The target was a 4-Cys prefix domain-containing protein from an unclassified Nostoc.

Target sequence: MTYCINPHCPKPVDPANVNNPICRNCGSEILLQGRYRVIKQLGQGGFGNTFEVDECGKTKVLKVLTEKNPKAIELFQQEAKVLSQLNSVGIPKVEPDGYFTVLPKNSSVPLHCLAMEKIEGVNKA

Starting binder sequence: SKARKIALKYMEKIEKLLKKLADKSISEKEYKKIEKKVKKVEKKFENFIIKHSDKLGPGVILFFAFEAGVNPEAQLRALRFAIEKFKQEQ

This is the structural model for those sequences.
Amino acid sequence: MTYCINPHCPKPVDPANVNNPICRNCGSEILLQGRYRVIKQLGQGGFGNTFEVDECGKTKVLKVLTEKNPKAIELFQQEAKVLSQLNSVGIPKVEPDGYFTVLPKNSSVPLHCLAMEKIEGVNKA
Amino acid sequence: SKARKIALKYMEKIEKLLKKLADKSISEKEYKKIEKKVKKVEKKFENFIIKHSDKLGPGVILFFAFEAGVNPEAQLRALRFAIEKFKQEQ
């Protein structure tokens, strides 16, 4: 299963994209940063959409900002910074390079992305 | 501040809704109804944060960490941490 995060992609869910780093329909990255393969959309959250991604066999959550407001972008970047400085149980870990941008094919507007740990909490079973 | 009191009320409202989602006896239909309510309240709070961010302090964005939770119990734990951090910033 795979998902193209380009908001202008005509077919973001396409079996033909399985194991491809590039979307066959729009030419945008599916394997983001060469690291994160986008698997499926998990839902719509605060400032954007959330996705399940695979990083070398580890499942993570990717947030992709949908707000264009410059204040929302600032807050999204601050979320990444604050989370990368925390090491608390029940709070998602974010690596120092967990924030990045992706420029979709045929777009001049970057997507702001934040890769983070999935939270299962203290009671994991 | 008045903005911080309103923000805390938003967080607590979402906490109450997440508690209902974590209740094992809830029906699938009621679960989906409450999920939609959480998303609506979250969107309203997002707009409030954008408008009043200069008055809320840097810790308010920890609220959104709950979105990484795989289930309501994990989401609730993350949200409670964010609420406590927000209260401590005063």

All structures, and all effects of substitutions on binding, were computed rather than measured.

The first trial, E46D/I50M/F64L/E67P, was predicted to destabilize the complex and was not kept. Binder Glu67 had formed a salt bridge with target Lys63 and a hydrogen bond to the backbone of target Gly46. Proline made neither and may have strained helix 3. The binder also shifted, its Ala68 leaving target Pro92 and Met116.

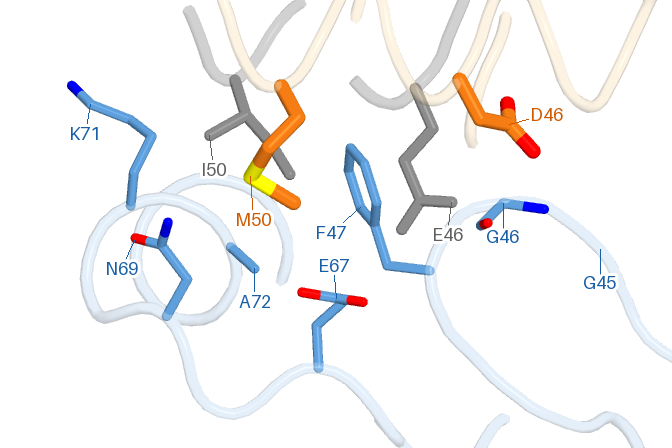
I50M and E46D near target Gly46, Phe47 and Ala72, with old side chains gray, new ones orange and target residues blue. Throughout, dashed lines are the polar contacts of just the one model drawn; the discussion ignores those that don't recur across predictions.

E42D/L62N/E67R/R77Q was predicted to be strongly deleterious. No reliable binding arrangement emerged, so new contacts could not be assigned. Arginine at binder position 67 may have been repelled by target Lys63, and asparagine probably made a poor substitute for Leu62 against the target's nonpolar Val82 and Leu86.

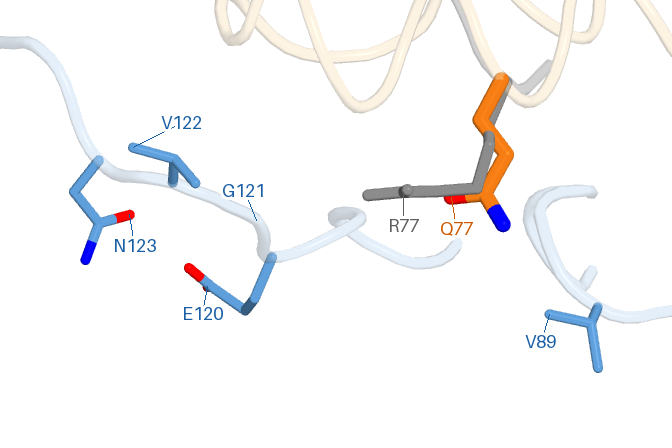
R77Q near target Val122 and Asn123.

A3P/I50L/G69Q/E73D was predicted to stabilize the complex and became the running best. Where the binder's loop residue Gly69 had only grazed target Ile119, glutamine lay against it and hydrogen-bonded to the backbone of target Glu117 and Ile119. These bonds plausibly outweighed the loss of the Lys63 salt bridge, although G69Q was not tested alone. Binder Leu50 kept isoleucine's partners, Asp73 made little contact, and Pro3 made none.

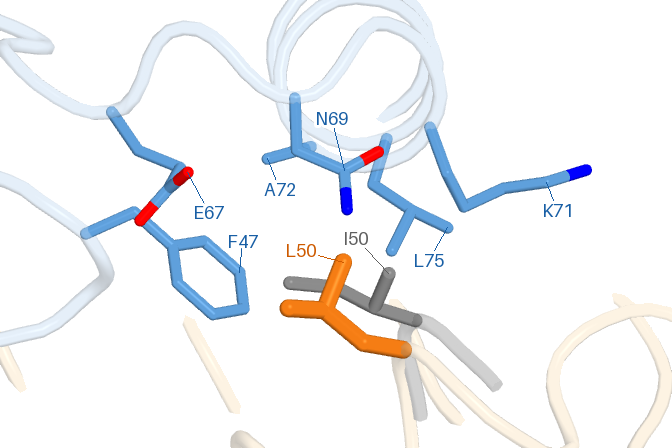
I50L beside target Phe47, Lys71 and Ala72.

With E46Q/Q69I/D73E/F81P, the binder was much less likely to bind, by the model. Its Ile69 rested on target Pro92 and Ile119 but had no polar group to maintain the backbone hydrogen bonds. Proline at binder position 81 gave up phenylalanine's contacts with target Ser88 and Ile91 and may have distorted helix 4.

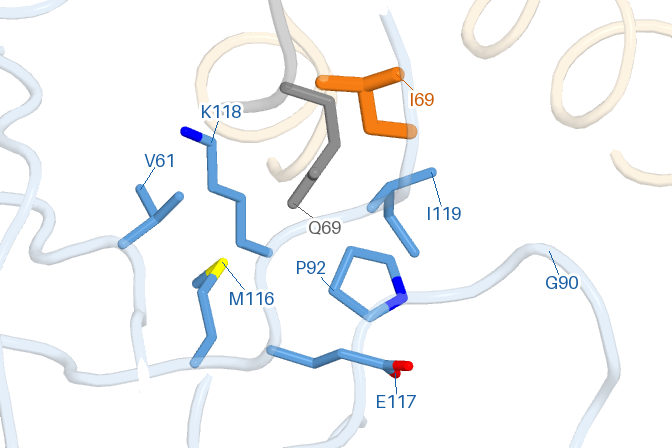
Q69I near target Pro92, Glu117 and Ile119.

N71E/A78T was predicted to be neutral, leaving the running best unchanged. Binder Glu71 touched target Gly121 as asparagine had. Binder Thr78 added a hydrogen bond to the backbone of target Gly90, but Ser53 lost contact with target Leu75, which may have offset the gain.

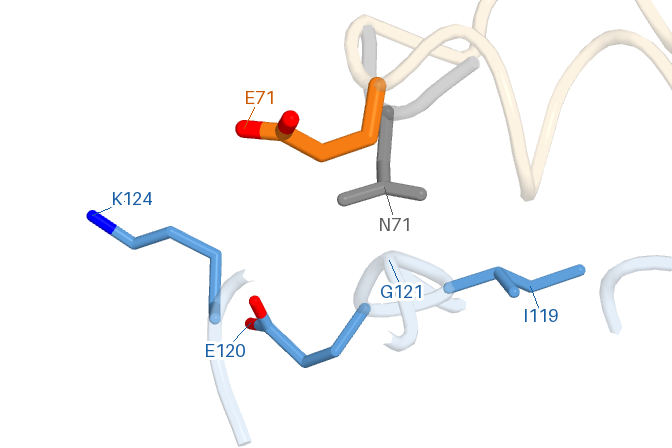
N71E beside target Gly121.

For S53D/F64L/Q69K/A74S, the predicted effect was deleterious. Binder Asp53 gained a salt bridge with target Lys71, but Lys69 lost glutamine's backbone hydrogen bonds, and Ser74 only brushed target Ile119. Binder Leu64 kept target Phe47 but no longer reached Glu79. The new charge pairing apparently could not compensate.

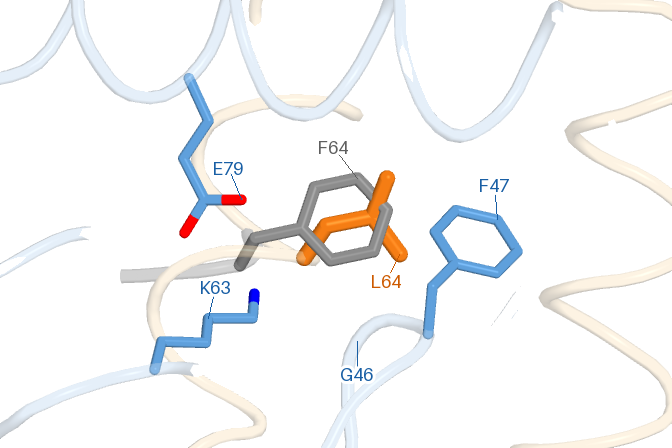
F64L near target Phe47, Lys63 and Glu79.

E46L/A65Y/A68N/R77M was predicted to destabilize the complex severely. Both replaced alanines lay on the contact face of binder helix 3. Tyr65 kept target Leu83 but lost Pro92, while Asn68 hydrogen-bonded to target Lys63 and Glu79; the larger side chains may have crowded this surface. Binder Leu46 and Met77 also forfeited hydrogen bonds to the backbone of target Gly46 and Glu120, respectively.

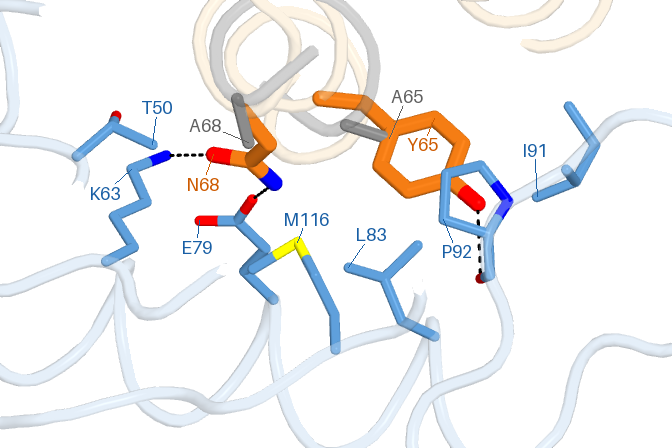
A65Y and A68N among target Lys63, Glu79, Leu83, Pro92 and Met116.

V38A/F48T made the design less likely to bind, by the model. Neither position in binder helix 2 engaged the target before or after, so contacts did not explain the result. Shrinking two hydrophobic side chains may have loosened the binder's own fold.

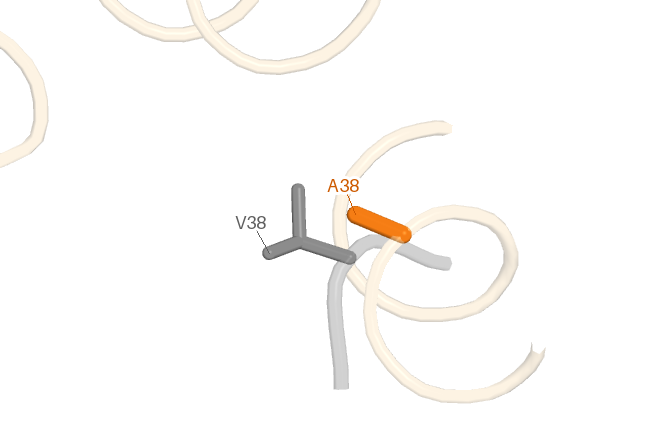
V38A, with no target residue close enough to be drawn.

The prediction for I61V/L62S, in helix 3, was strongly deleterious. Binder Val61 retained target Leu75, Gln78 and Glu79 and added Val82, whereas the small, polar Ser62 nearly lost leucine's contact with Val82. Binder Glu67 also lost its bond to target Gly46. Less hydrophobic bulk may have seated the helix less well.

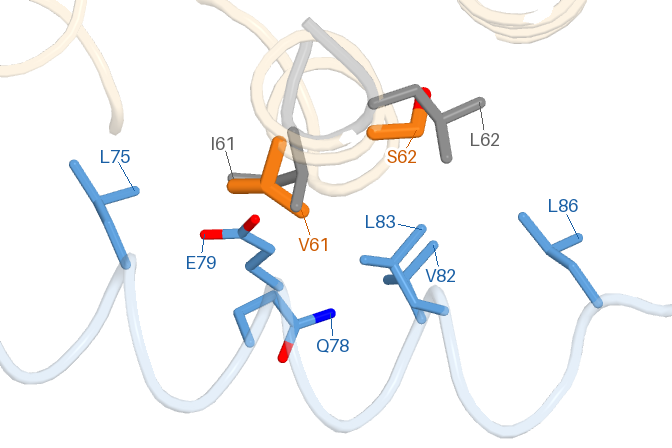
I61V and L62S facing target Leu75, Gln78, Glu79 and Val82.

E46H/L50I/F64D/Q69V was predicted to destabilize the complex. Binder Asp64 placed a negative charge near target Glu79, where phenylalanine had rested. His46 and Val69 kept close contacts but lost their hydrogen bonds to the target backbone. These costs probably exceeded the benefit of a restored salt bridge between binder Glu67 and target Lys63.

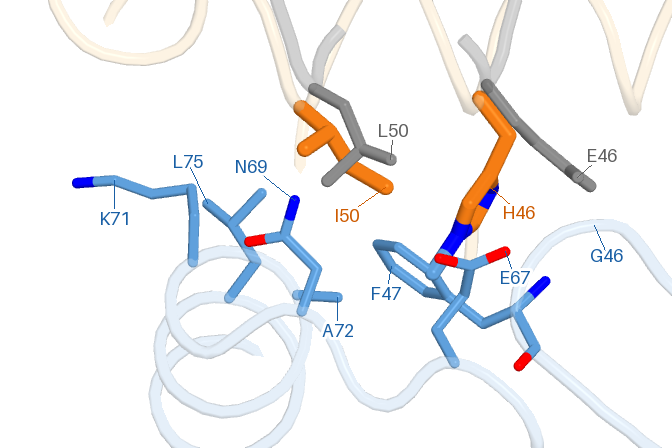
L50I and E46H near target Gly46, Phe47, Lys71 and Ala72.

By the model, L62F/F64M/E67Q/A68K left the binder less likely to bind. Its Lys68 reached toward target Gln44, Gly45 and Thr50 instead of sitting against Lys63 and Met116, perhaps because it was too long and shared the charge of Lys63. Binder Gln67 lost the bond to target Gly46, and Gln69 the bond to Glu117. Binder Phe62 and Met64 added contacts with target Leu86 and Leu75, respectively.

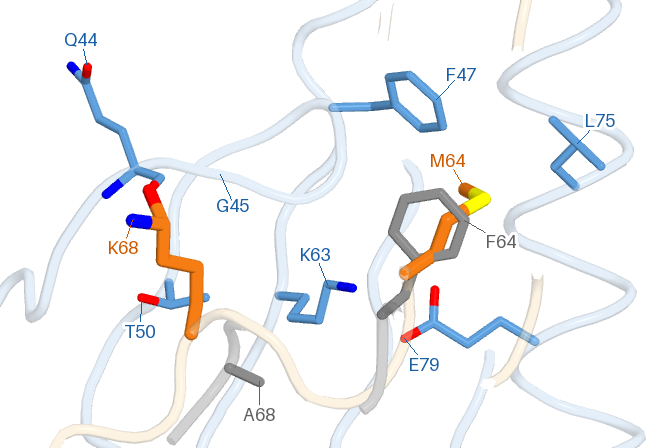
F64M and A68K near target Gln44, Phe47, Lys63 and Leu75.

E46R/S53G, both in helix 2, was predicted to be deleterious. Binder Arg46 lay against target Gly46 and Phe47 without glutamate's backbone hydrogen bond. Glycine at position 53 removed the contact with target Leu75, and its flexibility may also have weakened the helix.

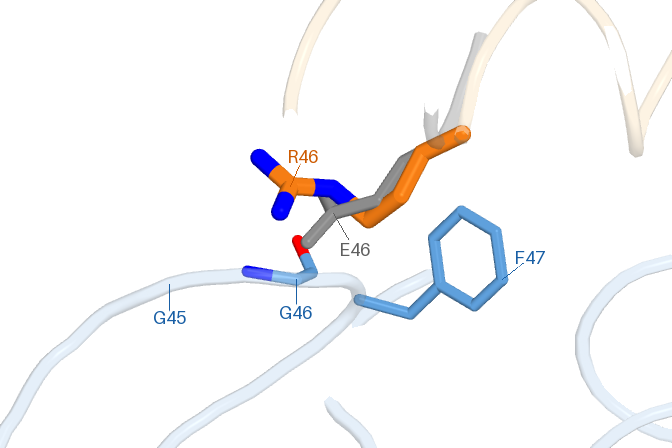
E46R beside target Gly46 and Phe47.

L50I/L79I was also predicted to destabilize the complex. Binder Ile50 kept target Phe47 and Lys71 but missed Ala72, while position 79 remained outside the interface. Isoleucine branches closer to the backbone than leucine and suits helices less well, which could have mattered at either site.

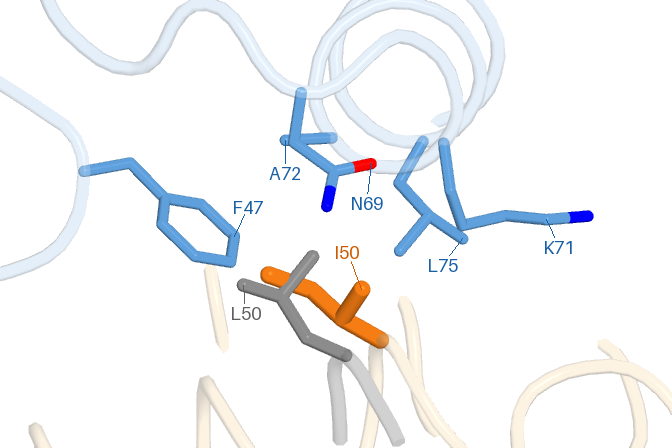
L50I near target Phe47, Lys71 and Ala72.

A large destabilization was predicted for I49P/A78G. Both binder positions had made only marginal target contact, but proline and glycine tend to disrupt helices. Consistent with an indirect effect, binder Ile61, Phe64 and Ala65 lost target Leu75, Phe47 and Pro92, respectively.

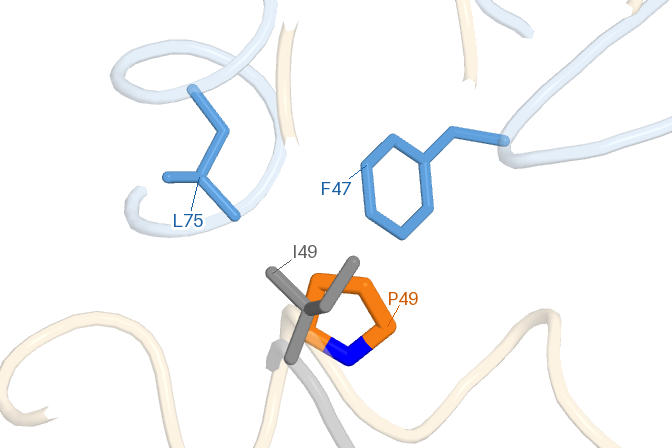
I49P near target Phe47 and Leu75.

E46Q/L56P/I61L/E67N was predicted to be neutral and was not carried forward. Binder Gln46 bonded to the backbone of target Phe47 instead of Gly46, and Asn67 exchanged the Gly46 bond for one to target Lys63. Binder Leu61 traded target Leu75 for Val82, while Pro56, at the end of helix 2, covered Leu75. These exchanges appeared to balance.

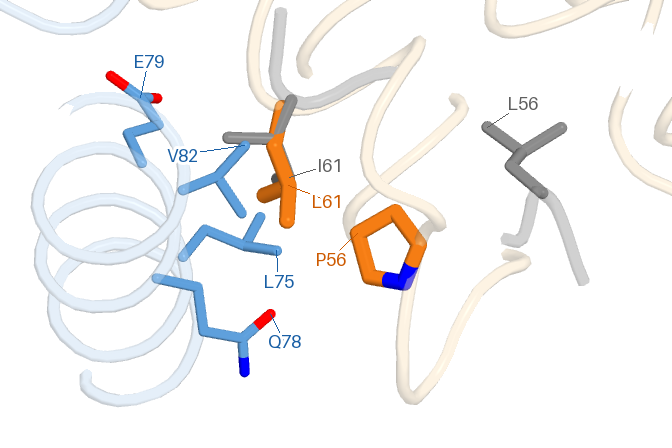
I61L and L56P beside target Leu75, Gln78, Glu79 and Val82.

Q69L/A78I was predicted to be deleterious. Binder Leu69 still lay against target Ile119, but without an amide it could not bond to the backbone of Glu117 or Ile119. A new contact between binder Ile78 and target Ile91 apparently did not make up the difference.

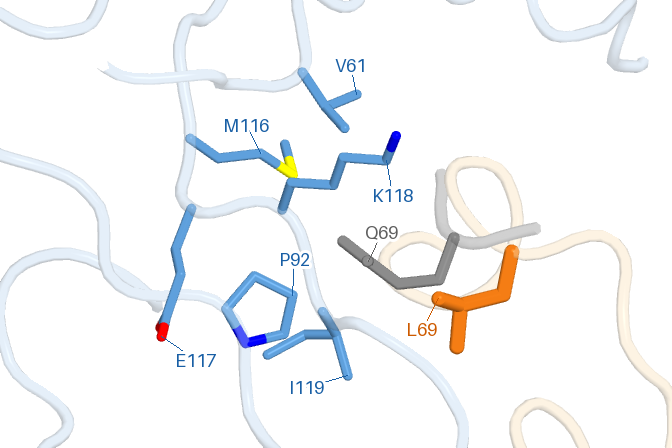
Q69L near target Glu117 and Ile119.

K43R/F66A was predicted to be strongly beneficial and became the running best. Binder Arg43, in helix 2, lightly touched target Gln44, Gly45 and Gly46, which lysine had not. Position 66, in helix 3, made no target contact with either side chain. Binder Leu62 lost target Val82, and Phe64 lost a backbone hydrogen bond to target Lys63. Contacts therefore did not explain the gain, which may have involved repacking within the binder.

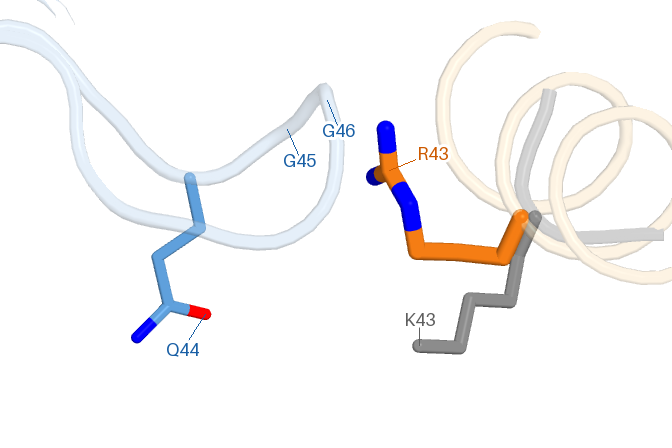
K43R near target Gln44, Gly45 and Gly46.

This last design was the best overall, carrying A3P/K43R/I50L/F66A/G69Q/E73D. It had a confidently modelled interface and was much more likely to bind than the starting design, by the model.

Final binder sequence: SKPRKIALKYMEKIEKLLKKLADKSISEKEYKKIEKKVKKVERKFENFILKHSDKLGPGVILFFAAEAQVNPDAQLRALRFAIEKFKQEQ

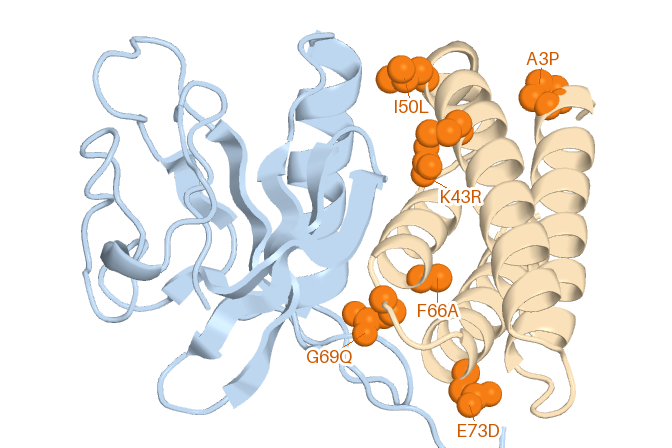
The whole final complex, with the target pale blue, the binder pale orange and side chains that differ from the start as orange spheres.

The predictions favored a largely hydrophobic interface supported by hydrogen bonds to the target backbone, although the grouped substitutions left individual preferences inferred. Binder Leu50 and an aromatic Phe64 covered target Phe47, isoleucine or leucine at position 61 faced the target helix from Leu75 to Val82, and Phe81 covered target Ser88 and Ile91. Small side chains suited binder positions 65, 68 and 74, against target Pro92, Met116 and Ile119, respectively. Glutamine was favored at binder position 69, where every replacement lost the bonds to target Glu117 and Ile119. Positions 46 and 67 suited hydrogen-bonding side chains near target Gly46, with glutamates retained and amides tolerated in one combination.

The predictions disfavored designs with bulk at binder positions 65 and 68, small polar residues at 62, positive charge near target Lys63, negative charge near target Glu79, or proline and glycine in the contact-bearing stretches of the helices. Positions away from the interface also affected predicted binding, so the binder's own packing deserved attention alongside its contacts.